# Substitutions in a minibinder against Moesin/ezrin/radixin homolog 1

The target is Moesin/ezrin/radixin homolog 1.

Target sequence: MDAELEFAIQSNTTGKQLFDQVVKTIGLREIWYFGLQYTDTKVFNFPIFIEGFPTWLKLNKKVLSQDVKKDSTLMFKFRAKFYPEDVGEEIIQDVTLRLFYLQVKDAILSDEVYCSPETSVLLASFAMQAKYGDYQPETHKPGCLTADRLLPQRVAGQFKMSSDDWEKRIMTWWADHRGTSREQAMLEYLKLAQDLEMYGVNVSAPFL

Starting binder: DIEEELEEVRERLDRGEIEVEVRLERRDGEPVIVIDLNYFDENGRQFAVVEYIYDSRGRLRAENVYIRR

Every structure and every change in binding described here is computed, not measured.

## Arg26→Leu

The interaction made by the Arg26→Leu variant is predicted to gain strength over the starting design. On the binder's first strand, Arg26 forms a salt bridge with target Glu6. Leucine gives that up and packs against target Phe7, which binder Leu24 now also reaches. A nonpolar side chain suits an aromatic neighbour, and the salt bridge appears dispensable. This variant becomes the template, the best design so far, on which the next substitution is made.

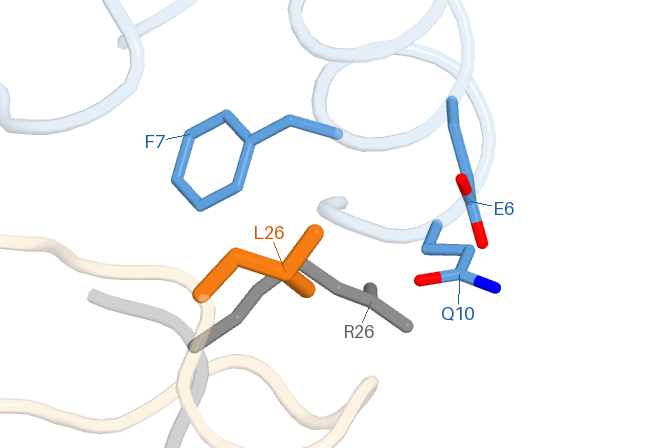
Arg26→Leu, with the old side chain in gray, the new one in orange, and target Glu6, Phe7 and Gln10 in blue. These views use one predicted model apiece and draw its polar contacts as dashes; the text follows the consensus of the predictions, so the two can differ.

## Ile35→Lys

For Ile35→Lys, the predicted verdict is a large loss. Ile35, on the binder's second strand, rests against Gln21, Val22 and Thr25 of a target helix. The lysine variant cannot be placed reliably on the target, so its contacts are unknown. A likely cause is the cost of pushing a charge into a site that suits nonpolar packing. The template stays.

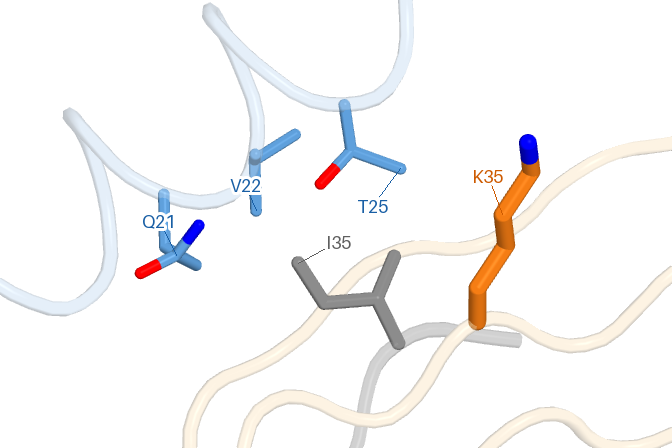
Ile35→Lys, laid onto the template's pose beside target Gln21, Val22 and Thr25.

## Val20→Ile/Ile35→Val/Ser56→Asp

Val20→Ile/Ile35→Val/Ser56→Asp is expected to leave the binder holding the target more tightly. On the binder's first strand, Ile20 keeps valine's packing and backbone hydrogen bond with target Phe78, and also reaches target Ile26 and Leu99. Binder Val35 meets the same helix residues as the isoleucine did, and loop position 56 has no lasting contact before or after.

Fuller hydrophobic packing at position 20 is a plausible explanation, but no substitution is tested alone. All three enter the template.

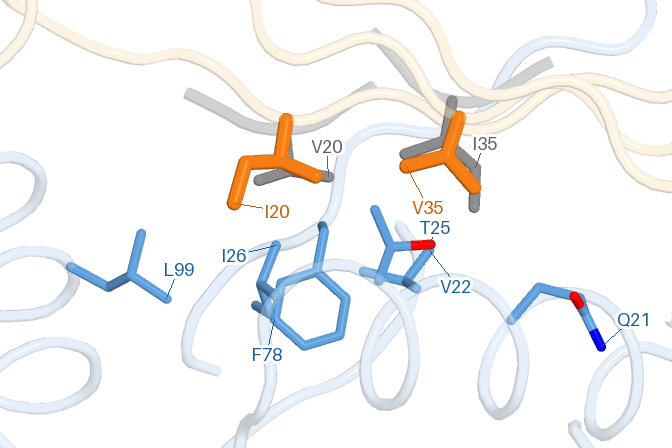
Val20→Ile/Ile35→Val with target Gln21, Val22, Thr25, Ile26, Phe78 and Leu99.

## Asn43→His

The modelled interaction of the Asn43→His variant keeps about the strength of the template. In a binder loop, Asn43 only grazes target Ala147, whereas the histidine ring settles against it. Alanine offers little surface to bury, which may be why the closer contact adds nothing evident. The substitution is not kept.

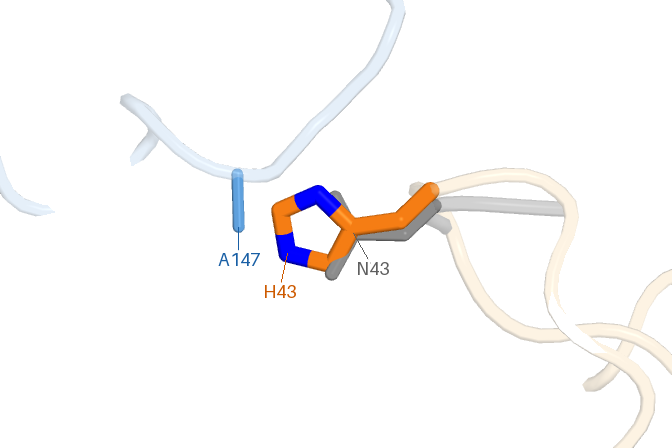
Asn43→His beside target Ala147.

## Glu21→Asp

The computed verdict on Glu21→Asp is neutral. Both side chains lie against target Met75 from the binder's first strand. Shortening the side chain by one methylene preserves the charge and the contact, so exact reach seems unimportant here. The template retains Glu21.

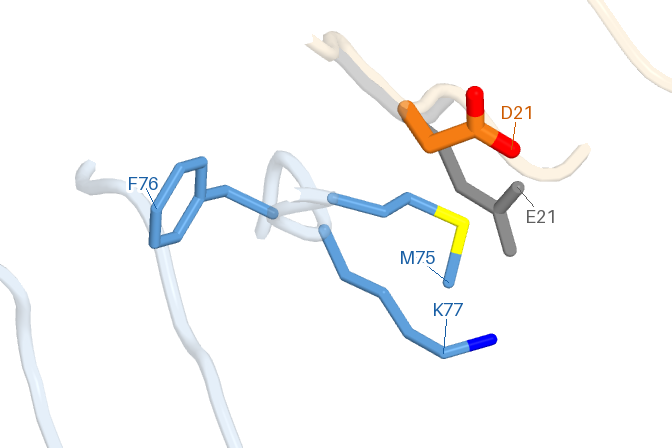
Glu21→Asp with target Met75, Phe76 and Lys77.

## Leu37→Gln

Leu37→Gln is predicted to leave the binder attached far less tightly. Leu37, on the binder's second strand, makes only glancing contact with target Ile26. Glutamine packs against target Val22 and hydrogen-bonds to target Thr25 and the backbone of target Gln21. However, the binder shifts: its Ile18 loses target Leu102, and its Ile33 loses target Gln17.

New hydrogen bonds must repay the cost of stripping water from polar groups, and here they seem also to come at the expense of packing elsewhere. Leucine stays.

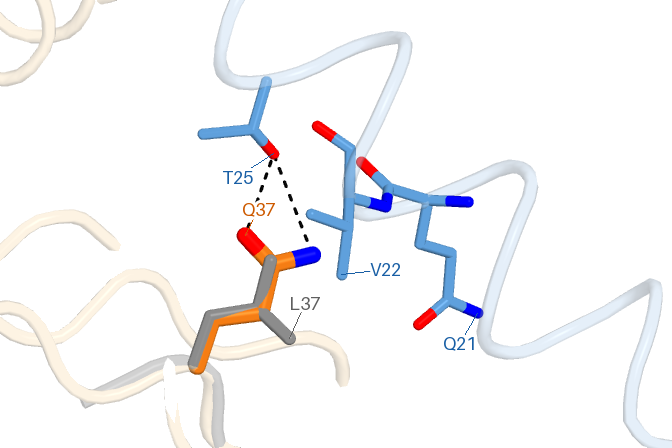
Leu37→Gln near target Gln21, Val22 and Thr25, with the template laid onto the new pose.

## Val22→Pro/Leu24→Val/Leu37→Val

The predicted interaction of the Val22→Pro/Leu24→Val/Leu37→Val variant loses a great deal of strength against the template. In the template, binder Val22 and Leu24 pair backbone to backbone with target Phe76 and Leu74, while binder Leu37 brushes target Ile26. The variant has no dependable bound arrangement.

Proline lacks the amide hydrogen used in strand pairing, making it a natural suspect, though its effect cannot be separated from those of the two valines. None is carried forward.

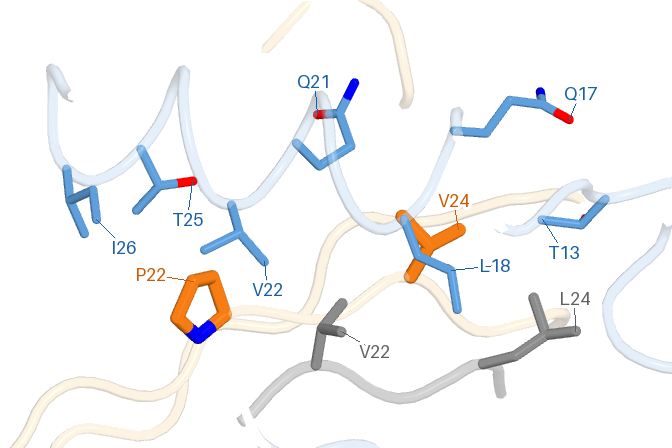
Val22→Pro/Leu24→Val, laid onto the template's pose near target Thr13, Leu18, Val22 and their neighbours.

## Arg15→Phe/Leu26→Asp/Pro31→Ser

For Arg15→Phe/Leu26→Asp/Pro31→Ser, the predicted verdict is neutral. Position 15, on the binder's first helix, trades target Lys131 for Arg182. Binder Asp26 gives up leucine's packing with target Phe7 and only skims target Ala8, Ile9 and Ser72. On the second strand, binder Ser31 turns a faint contact with target Ser11 into a hydrogen bond. These effects may cancel, or each may be small. The template is unchanged.

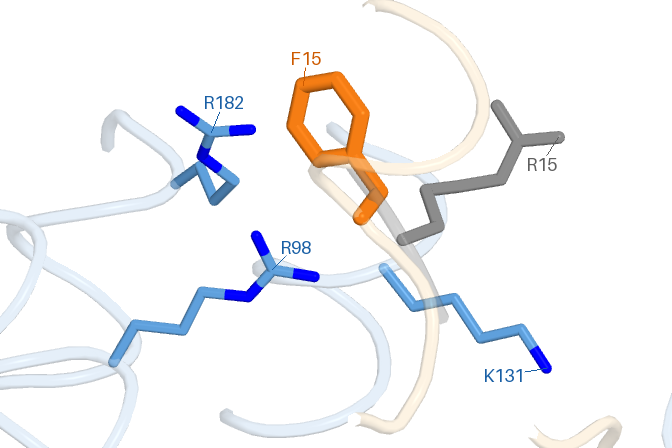
Arg15→Phe with target Arg98, Lys131 and Arg182.

## Asn43→Phe

Asn43→Phe is expected to leave the binder bound about as tightly as before. Like histidine, phenylalanine firms up this loop's marginal contact with target Ala147, and binder Pro31 also picks up target Phe7. Two different rings now give the same result, suggesting that covering this alanine is worth little. The template keeps Asn43.

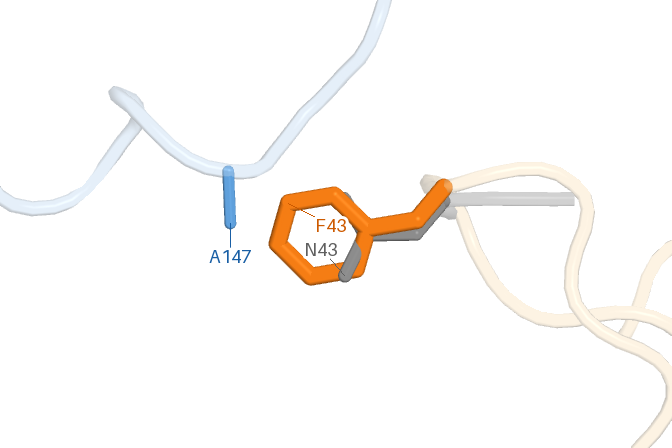
Asn43→Phe beside target Ala147.

## Arg23→Trp/Gly29→Trp/Glu42→Met

The computed interaction of the Arg23→Trp/Gly29→Trp/Glu42→Met variant loses strength against the template. Binder Trp23 lies against target Met75 as arginine did, and loop position 29 still makes no stable contact. In another binder loop, Met42 keeps the packing with target Ala147 and Asp148 but loses glutamate's salt bridge to target Lys131.

Binder Leu24 also loses its packing and backbone hydrogen bond with target Leu74, while gaining target Leu18. Either the frayed strand pairing or the missing salt bridge could contribute, and no single substitution can be blamed. The variant is set aside.

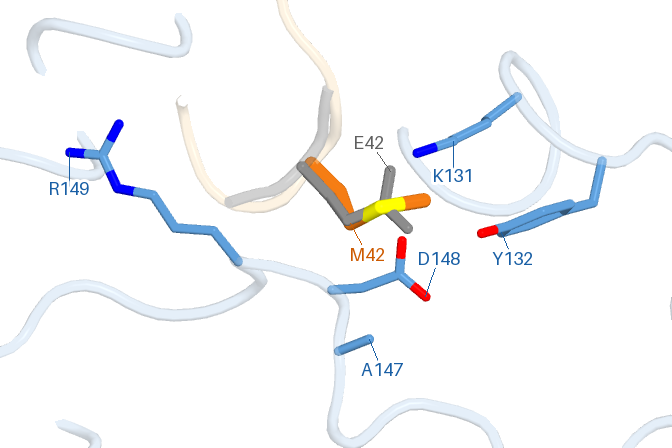
Glu42→Met with target Lys131, Tyr132, Ala147, Asp148 and Arg149.

## Glu42→Asp

The modelled verdict on Glu42→Asp is neutral. Aspartate keeps the salt bridge to target Lys131 and remains near the like charge of target Asp148, but no longer packs against that residue or target Ala147. That packing therefore seems to matter little. Glu42 remains in the template.

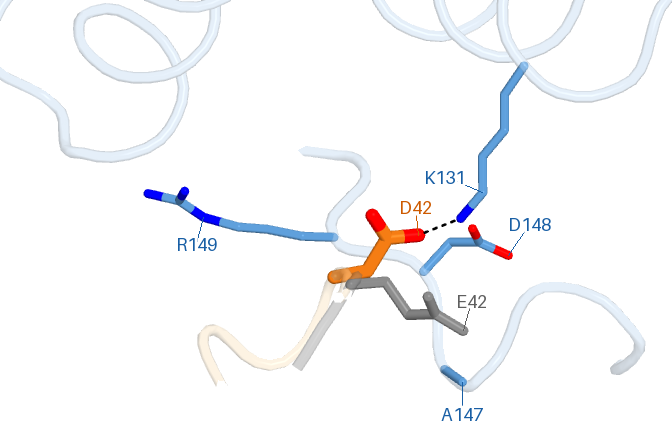
Glu42→Asp with target Lys131, Ala147, Asp148 and Arg149.

## Ile33→Leu

Ile33→Leu is predicted to leave the binder holding the target less tightly. From the binder's second strand, Ile33 covers target Gln17, Leu18 and Gln21. Leucine loses Gln17, and new contacts from binder Leu24 and Leu26 to target Leu18 and Leu5 do not compensate. Isoleucine and leucine are isomers, so the difference probably lies in shape: branching at the β-carbon favors a strand and may fit this helix better. Isoleucine stays.

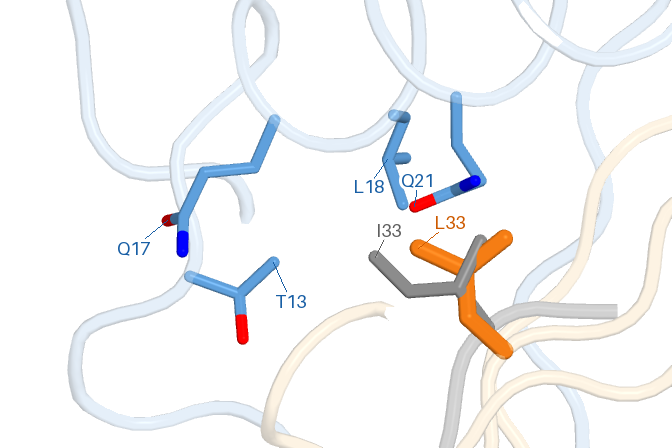
Ile33→Leu with target Thr13, Gln17, Leu18 and Gln21.

## Leu26→Met

The interaction made by the Leu26→Met variant is predicted to keep roughly the template's strength. Methionine lies against target Gln10 in place of Phe7. Since the variant containing Asp26 is also neutral, the earlier gain at this binder position may owe more to removing arginine than to any particular contact with target Phe7. The template keeps leucine.

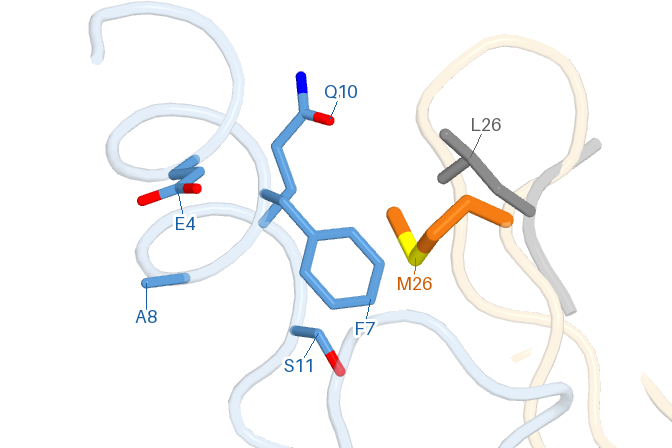
Leu26→Met with target Glu4, Phe7, Ala8, Gln10 and Ser11.

## Glu19→Arg

For Glu19→Arg, the computed verdict is neutral. Glu19, on the binder's first strand, forms a salt bridge with target Lys77 in the starting design but hardly reaches it in the template. Arginine finds no lasting partner, while binder Glu21 gains contact with that lysine. Tolerance of a charge reversal suggests that the pair contributes little. The substitution is not adopted.

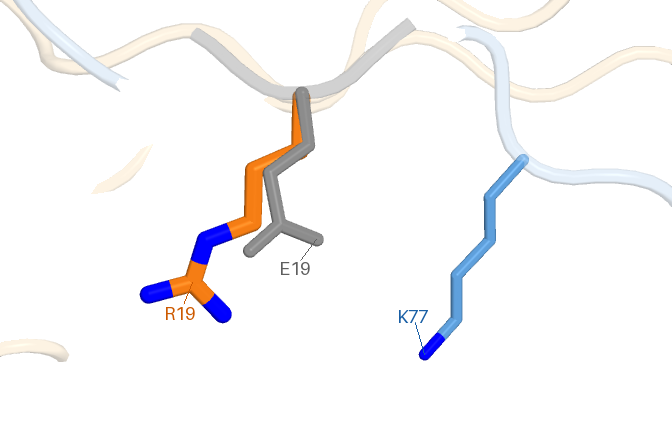
Glu19→Arg beside target Lys77.

## Leu13→Asp

Leu13→Asp is expected to leave the binder gripping the target more tightly. Leu13, on the binder's first helix, engages target Arg98 through a backbone hydrogen bond. Aspartate forms a salt bridge with that arginine. Elsewhere, binder Asp14 loses its backbone hydrogen bond to the same residue, and binder Glu25 gains contact with target Thr73.

Pairing a carboxylate with the positive guanidinium group is the likely source of the gain. This variant becomes the template.

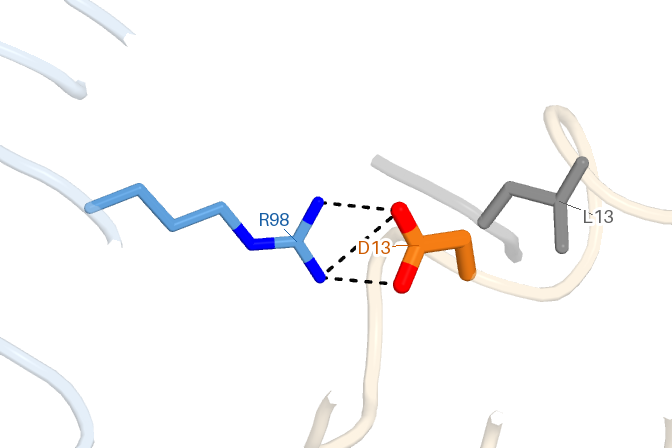
Leu13→Asp beside target Arg98.

## Leu37→Tyr

The modelled interaction of the Leu37→Tyr variant is far weaker than that of the template. Tyrosine exchanges a light touch on target Ile26 for packing against target Val22 and Thr25. As with glutamine, binder Ile18 and Ile33 lose target Leu102 and Gln17. Both replacements bring a polar group and press on the same helix, which may unseat the binder elsewhere. Leucine again stays.

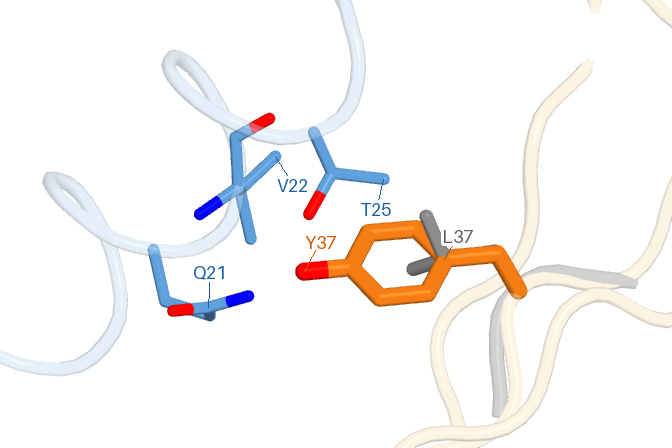
Leu37→Tyr near target Gln21, Val22 and Thr25, with the template laid onto the new pose.

## Val22→Phe/Leu24→Phe/Gly29→His

The predicted verdict on Val22→Phe/Leu24→Phe/Gly29→His is a large loss. In the template, binder Val22 nestles among target Leu18, Val22, Leu36 and Phe76. The variant docks differently: its Phe22 pairs with target Leu74, formerly the partner of binder Leu24, and its Phe24 moves to target Ser11 and Leu64. Binder His29 lacks glycine's backbone hydrogen bond to target Gln10.

The rings may be too bulky for the original strand register, although the loop substitution could also contribute. The template stands.

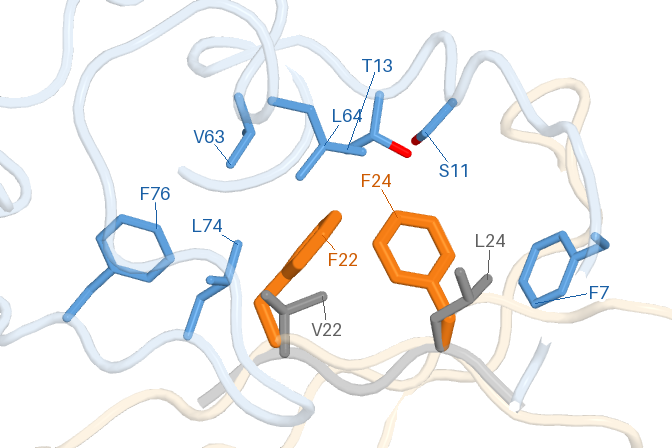
Val22→Phe/Leu24→Phe near target Ser11, Thr13, Leu64, Leu74 and Phe76, with the template laid onto the new pose.

## Glu17→Leu

Glu17→Leu is predicted to leave the binder less tightly bound. Glu17, on the binder's first strand, forms a salt bridge with target Lys105. Leucine packs against target Leu102 instead, and binder Gly58 gains a backbone hydrogen bond to target Lys24. Apparently neither makes up for the charge pair, and the template keeps glutamate.

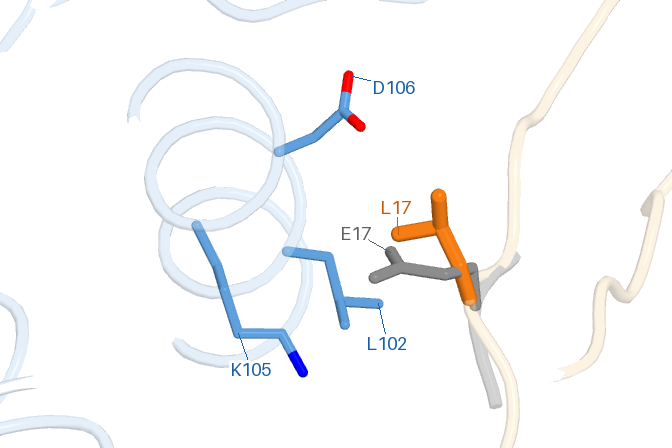
Glu17→Leu with target Leu102, Lys105 and Asp106.

## The final design

The best design carries Leu13→Asp/Val20→Ile/Arg26→Leu/Ile35→Val/Ser56→Asp. It is predicted to bind far better than the starting design, and its interface is modelled with confidence.

Final binder: DIEEELEEVRERDDRGEIEIEVRLELRDGEPVIVVDLNYFDENGRQFAVVEYIYDDRGRLRAENVYIRR

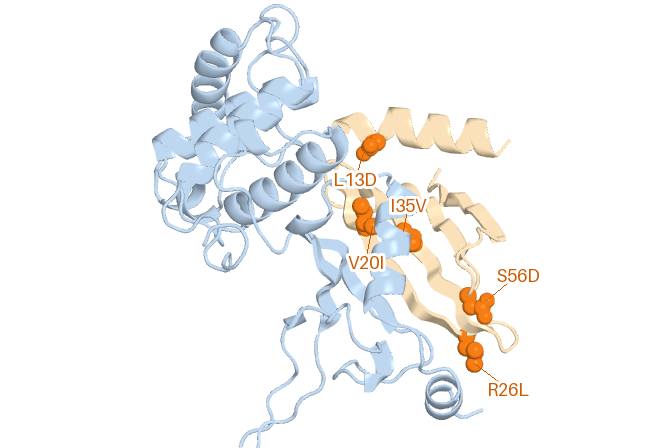
The final complex, with the target in pale blue, the binder in pale orange, and the side chains that differ from the start as orange spheres.

## What this target wants from a binder

The predictions favor a binder strand whose positions 20, 22 and 24 pair with the backbone of target Phe78, Phe76 and Leu74. Medium-sized aliphatic side chains, here isoleucine, valine and leucine, fill the adjoining hydrophobic surface. On the binder's second strand, the predictions favor β-branched residues against the target helix spanning Gln17 to Thr25, with isoleucine at 33 and valine or isoleucine at 35. Leucine is preferred at 37 despite its slight contact.

Around this core, acidic side chains are favored at binder positions 13 and 17, facing target Arg98 and Lys105. Binder positions 19, 21 and 43 tolerate the replacements tried, 42 accepts either acid, and 26 accepts leucine or methionine.

The predictions argue against binder arginine at 26, leucine at 17 or 33, lysine at 35, and glutamine or tyrosine at 37. Proline at 22 and aromatic rings at 22 and 24 also look risky, though they appear only in combined variants. Added contacts are not favored when they come at the cost of the strand pairing or the packing around it.